# Designing a minibinder against a bacterial kinase

The target is a bacterial kinase, or possibly one domain of it.

Target sequence: MKIKRDLGHLEGHWLVGVYELEDGRCICVDRGTSNGETMTAWWKDSDEPEFEVKEILEPCSFDDDGEPLQYDLIGFEEVY

The starting design, a 65-residue minibinder: GPRYEILALHVYKEDGKVIVKKDDGSVVPVIVDGNRLYMPEYNPSARVNVEELKYQTLYFRVKVN

Here is the predicted structure of the unmutated complex.
Amino acid sequence: MKIKRDLGHLEGHWLVGVYELEDGRCICVDRGTSNGETMTAWWKDSDEPEFEVKEILEPCSFDDDGEPLQYDLIGFEEVY
Amino acid sequence: GPRYEILALHVYKEDGKVIVKKDDGSVVPVIVDGNRLYMPEYNPSARVNVEELKYQTLYFRVKVN
Repeated sequence: MKIKRDLGHLEGHWLVGVYELEDGRCICVDRGTSNGETMTAWWKDSDEPEFEVKEILEPCSFDDDGEPLQYDLIGFEEVY
Repeated sequence: GPRYEILALHVYKEDGKVIVKKDDGSVVPVIVDGNRLYMPEYNPSARVNVEELKYQTLYFRVKVN
């Protein structure tokens, strides 16, 4: 699921990121539930159950040895 | 080989002040200088559009001990 736009955090919940995806859906992602691999997510304004996601990161800067140093969040992958 | 972890740092404004927090809610010390954000613990500087900043997450490679 590819991010189109970072919408900030859910009002009153600074650890909950809100993202508009390229398919037009909005996902809420609660980083407070992160175990270092996955975290709980849900569709904004939806009655559908929560699910687990993994962040998809893309290198955006590199150290002097050419190794990734900094990353952009570019999407999420649902984990079954 | 060395093991690496990607650290997420959440950057936002509250009452006109730039705040940086980790996933566990702990605050990261920060110095704002124009469109540069200095976070001495992780990176001497990062480019952030402070004027348009609403919320941004920065992802850095760190070594796992």

The target's site includes strand residues E55, L57, L69, Q70, Y71 and L73, helical R31, and loop residues H9, W14, L15, S34, D63, E67 and P68. The binder's sixth strand lies along it, with Y59 and R61 making backbone hydrogen bonds to the target's Y71 and L69, respectively.

All structures and binding effects described here are computed, not measured. Each trial mutates the working design, the best one so far.

## Trial 1

What does Y59W+F60M do in the binder's sixth strand?

The pair gives a predicted gain and enters the working design. W59 keeps tyrosine's backbone pairing, its hydrogen bond to target E55 and its packing on L57, Y71 and L73, a patch that may suit the broader ring. The hydrogen bond to target R31 disappears, and R31 instead forms a salt bridge with binder D23. M60 only grazes target L69 and Q70, whereas F60 packed on Q70. Neither mutation can be credited alone.

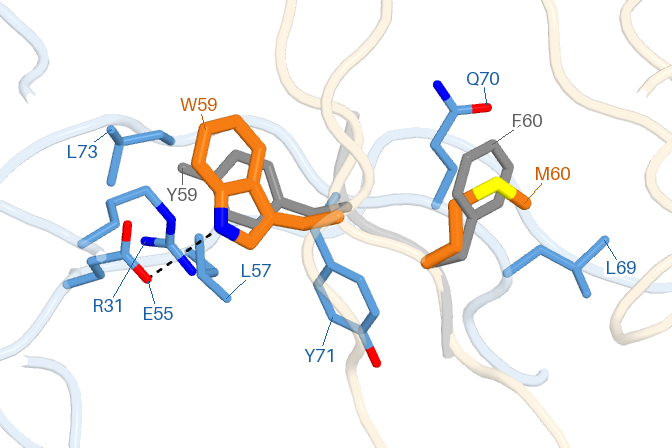
Y59W+F60M near target R31, E55, L57, Q70 and Y71, with old side chains gray, new ones orange and target residues blue. Throughout, dashed lines are the polar contacts of just the one model drawn; the text follows the consensus of the predictions, so the two can differ.

## Trial 2

How does K22R+D23G, in a binder loop, fare?

It comes out behind in the prediction, with no reliable bound structure. K22 only brushed target W14, and arginine preserves its charge. Glycine, however, removes the carboxylate that paired with target R31 and may loosen the loop, making it the likelier cause.

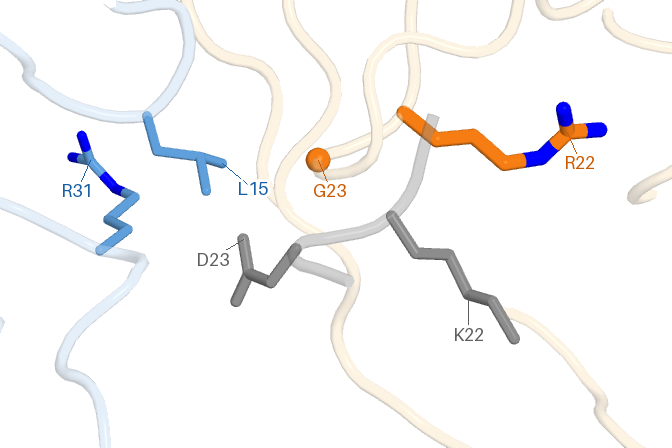
K22R+D23G near target L15 and R31.

## Trial 3

What happens with H10N in the binder's first strand?

Predicted binding is improved, and N10 joins the working design. Histidine packed on target W14 and L15, while the smaller asparagine barely reaches L15 and R31. Binder D23 gains packing on target S34, but binder K21 and Y55 each lose an interaction with W14. These contacts do not clearly explain the gain.

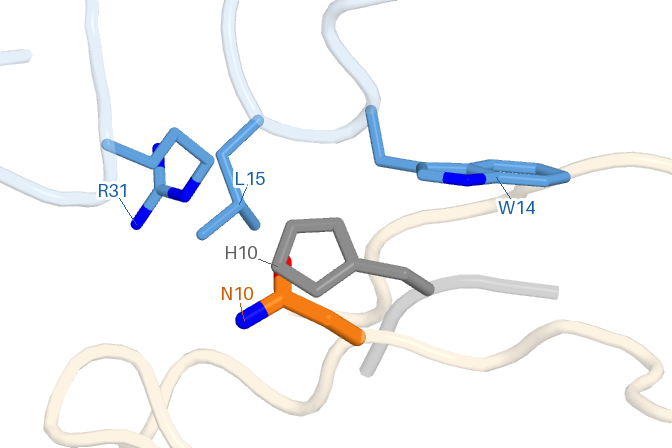
H10N near target W14, L15 and R31.

## Trial 4

What is the effect of R61I in the sixth strand?

The result is a large predicted loss. Arginine forms a salt bridge with target D63, packs on E67 and P68, and hydrogen-bonds to the P68 backbone. Isoleucine suits a strand but offers neither charge nor a side-chain hydrogen bond to this acidic loop, which may be why the model cannot place the variant confidently.

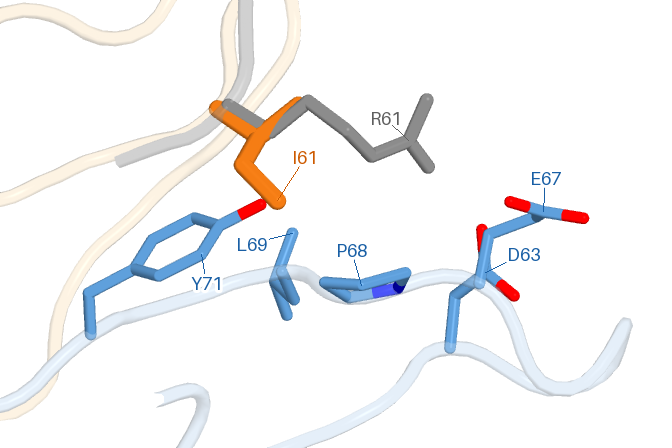
R61I laid onto the earlier design's pose, near target D63, E67 and P68.

## Trial 5

How does Y12T+D23I, spanning the first strand and a loop, compare?

It is expected to reduce affinity. Y12 lightly touched target W14, and T12 makes no lasting contact. I23 packs on target L15, giving up aspartate's salt bridge to R31 and its packing on S34. The hydrophobic contact is probably a poor trade for the charge pair, though T12 may share the blame.

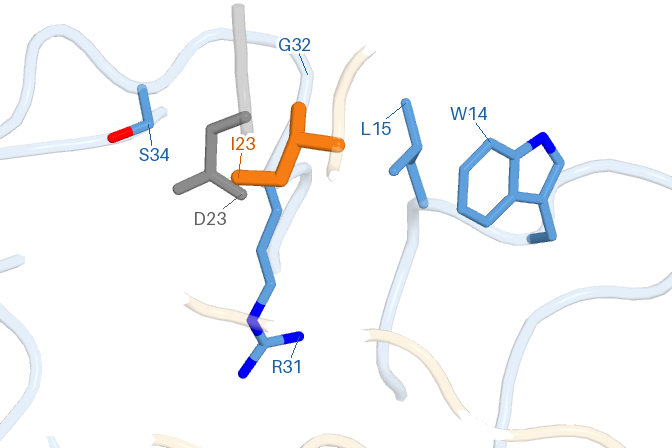
D23I near target L15, R31 and S34.

## Trial 6

What follows from N10Y+K54N, in the first strand and another loop?

This variant comes out behind in the prediction. Y10 packs on target W14, L15 and R31, while N54 loses lysine's faint contact with W14. Binder D23 also loses its hold on target R31 and S34, suggesting that the bulky ring gains contacts at the expense of a more useful one.

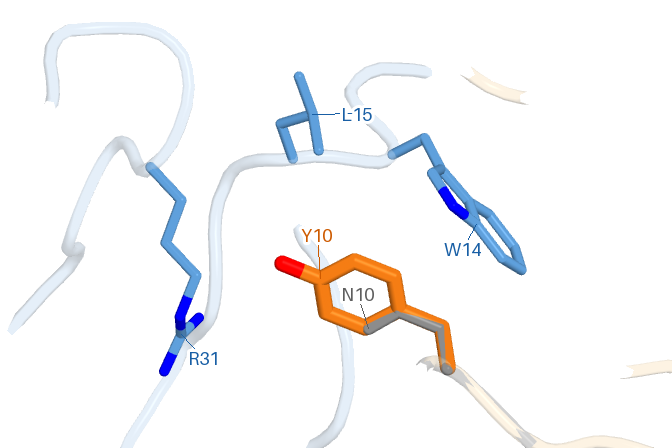
N10Y near target W14, L15 and R31, with the old binder laid onto the new pose.

## Trial 7

What does N10R do by itself?

Predicted binding is reduced. Where asparagine barely met the target, arginine packs against target R31, bringing like charges together. Their repulsion plausibly outweighs a new contact between binder P44 and target L69.

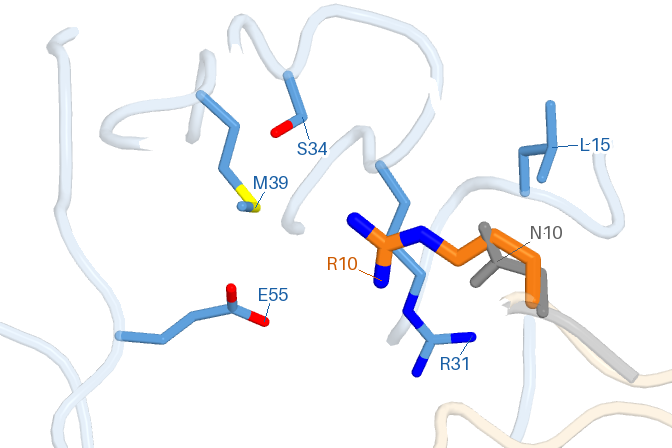
N10R near target L15, R31, S34 and E55.

## Trial 8

How does Y55L+M60N+R61H, in the sixth strand and the loop before it, fare?

It is expected to hurt badly, and no dependable pose emerges. The mutations remove the ring that packed on target W14, the methionine against Q70 and the arginine paired with D63. Histidine is shorter and mostly neutral, so position 61 could account for much of the loss, but the effects cannot be separated.

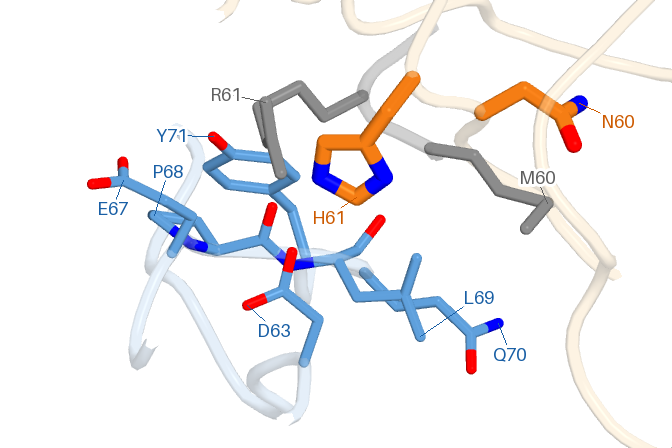
M60N+R61H laid onto the earlier design's pose, near target D63, E67, P68 and Q70.

## Trial 9

What happens with N10H+R61K?

Predicted binding is essentially unchanged, and the working design keeps N10 and R61. H10 again packs on target W14 and L15. K61 preserves the backbone pairing with target L69 and forms a salt bridge with E67 in place of D63. Either acid may therefore serve as partner for a long, positive side chain, although the change at position 10 blurs the comparison.

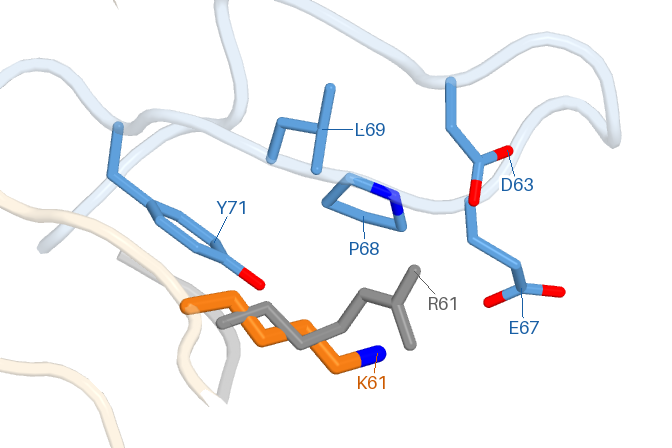
R61K near target D63, E67 and L69.

## Trial 10

What is the effect of Y12F+D23L?

The pair produces a predicted loss. F12 packs more fully on target W14 than tyrosine did, and binder N10, K21 and Y55 also gain contacts there. L23 still rests against target R31 but cannot form a salt bridge, and it no longer packs on S34. Extra contact with W14 apparently fails to make up for the missing aspartate.

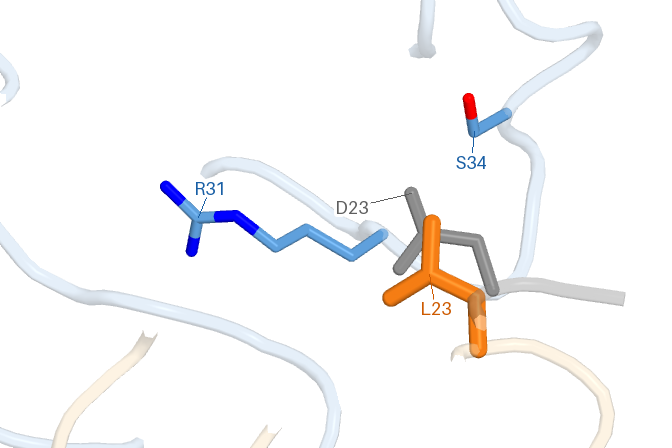
D23L near target R31 and S34.

## Trial 11

How does A8G+N10R+D23N, in the first strand and a loop, compare?

It falls far behind in the prediction, leaving the pose uncertain. A8 only skimmed target R31, but glycine may weaken the strand. Adding R10 while neutralizing D23 also makes the binder more positive beside R31, so several penalties may combine.

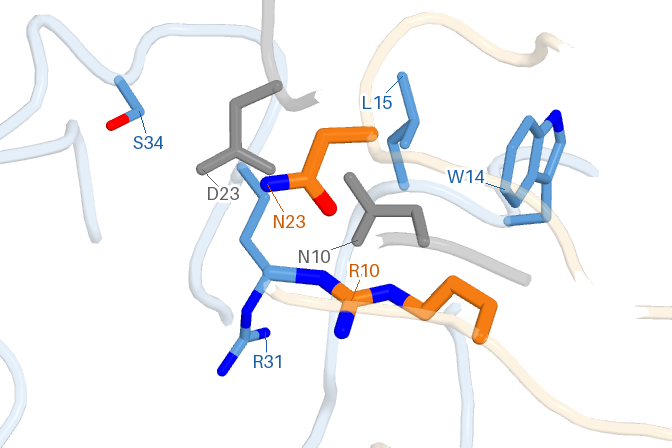
N10R+D23N near target W14, L15, R31 and S34.

## Trial 12

What does R61N do?

It is expected to reduce affinity sharply, and the model finds no convincing pose. Asparagine can donate hydrogen bonds but lacks the reach and charge with which arginine engages target D63. Together with the isoleucine, histidine and lysine variants, this suggests that the acidic loop needs a long cation rather than polarity alone.

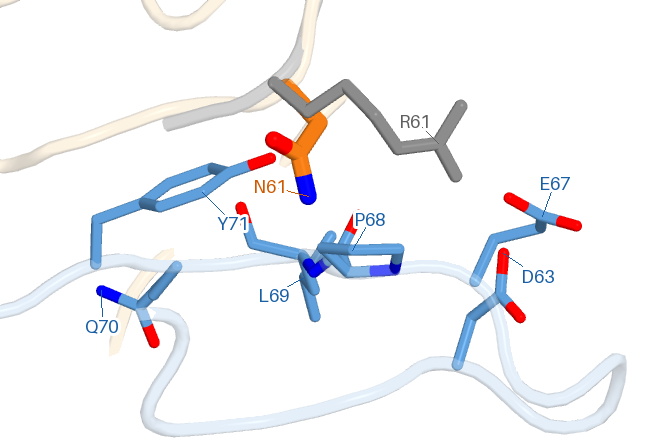
R61N laid onto the earlier design's pose, near target D63, E67 and P68.

## Trial 13

What follows from I6F+A8E in the first strand?

Predicted binding is greatly reduced, with no trustworthy structure of the complex. I6 packs on target L57 and Y71, as binder W59 does, so phenylalanine may crowd that patch. Glutamate could in principle pair with target R31, which A8 grazed, but it also lies near acidic target E55. Which mutation is responsible remains open.

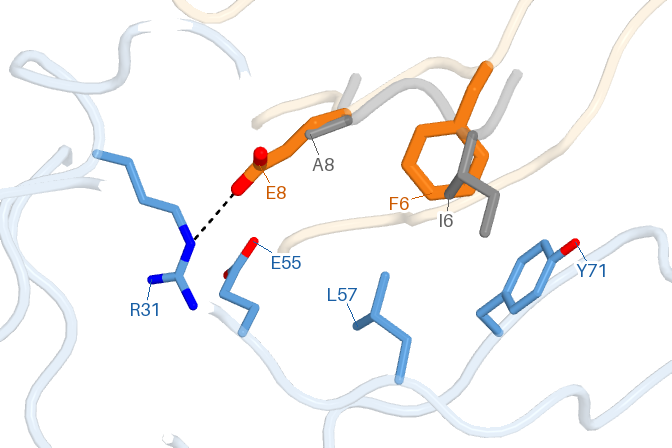
I6F+A8E near target R31, E55, L57 and Y71.

## Trial 14

How does the loop mutation Y55D fare?

It brings a large predicted loss, and the binder's placement becomes unreliable. Tyrosine packed on target W14. A short, charged aspartate covers that ring poorly and is costly to bury, so the position probably needs a broad, largely nonpolar side chain.

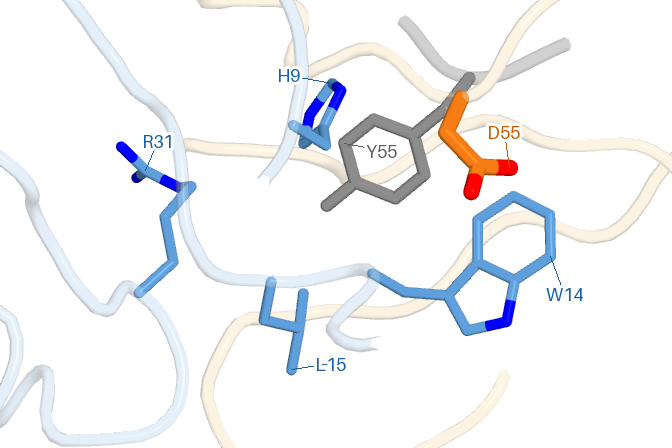
Y55D laid onto the earlier design's pose, near target H9, W14 and L15.

## Trial 15

What happens with N10R+D23N+Y55H?

The combination is expected to hurt severely and yields no confident binding arrangement. It again adds a positive charge near target R31 while removing R31's salt-bridge partner. H55 also offers target W14 a smaller, more polar ring than tyrosine, but its own effect is hidden by the other mutations.

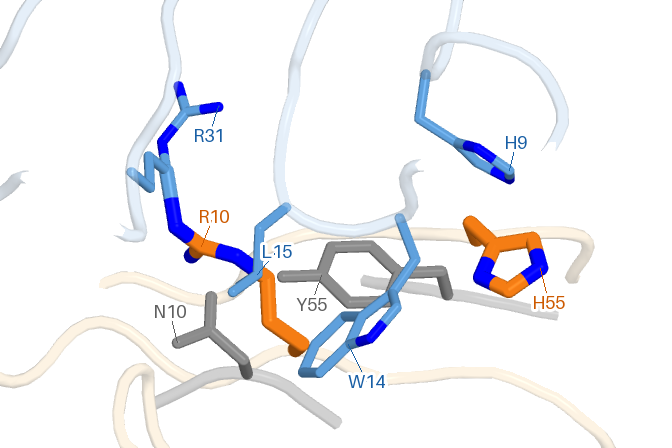
N10R+Y55H near target H9, W14, L15 and R31.

## Trial 16

What is the effect of P44I+Y55F+L58R, in the fifth strand, a loop and the sixth strand?

It comes out far ahead in the prediction, and all three mutations enter the working design. F55 keeps the packing on target W14 and adds L15, as suits a more hydrophobic ring. R58 hydrogen-bonds to target Q70, which leucine barely touched, and binder T57 now packs on target R31. Neither P44 nor I44 makes steady contact, though replacing proline may stabilize the strand. No variant isolates any one contribution.

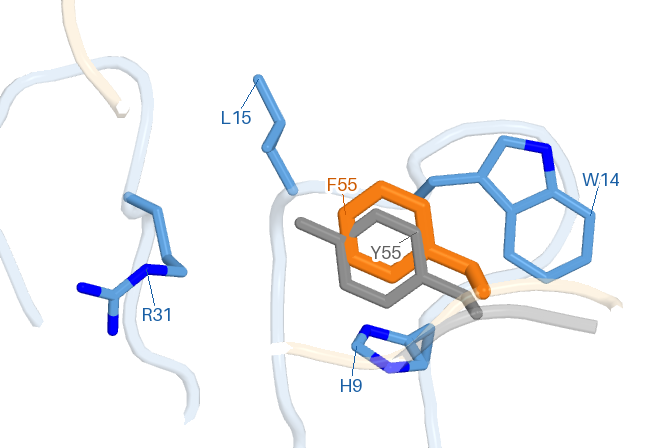
Y55F near target H9, W14, L15 and R31.

## The resulting design

The best design overall carries H10N+P44I+Y55F+L58R+Y59W+M60 in place of the starting residues, with M60 coming from F60M. Its predicted binding is far better than that of the starting design, and its interface is modelled with confidence.

Final sequence: GPRYEILALNVYKEDGKVIVKKDDGSVVPVIVDGNRLYMPEYNISARVNVEELKFQTRWMRVKVN

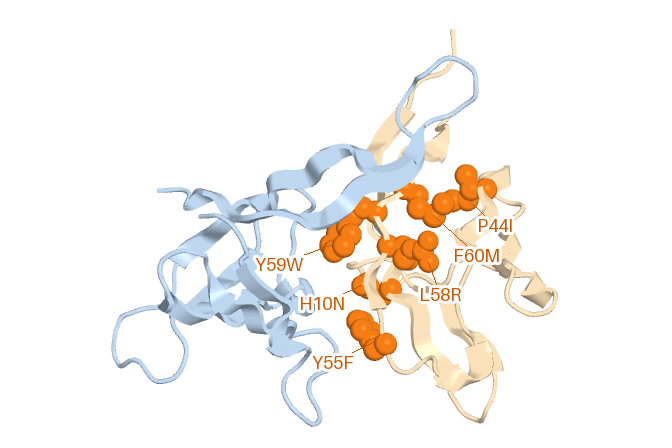
The whole final complex, with the target pale blue, the binder pale orange and side chains that differ from the start as orange spheres.

## What this target wants from a binder

The predictions favor a binder strand paired with the target's backbone at L69 and Y71. Along it, a large aromatic at binder position 59 covers target L57, Y71 and L73 and hydrogen-bonds to E55, with binder I6 packing alongside. Position 61 calls for a long, positive side chain facing target D63 and E67: arginine, or possibly lysine. Binder R58 and M60 engage target Q70, though their separate value is untested.

Across the site, the predictions favor a hydrophobic aromatic at binder position 55 against target W14 and L15, aspartate at 23 to pair with target R31, and a small, neutral residue such as asparagine at 10.

They argue against neutral side chains at 61, aspartate at 55 and a positive charge at 10. Evidence from combined mutations also cautions against removing D23's charge, placing a bulky ring at 10, or enlarging positions 6 and 8 together. Added packing brings no predicted benefit in the variants that give up the salt bridge to target R31.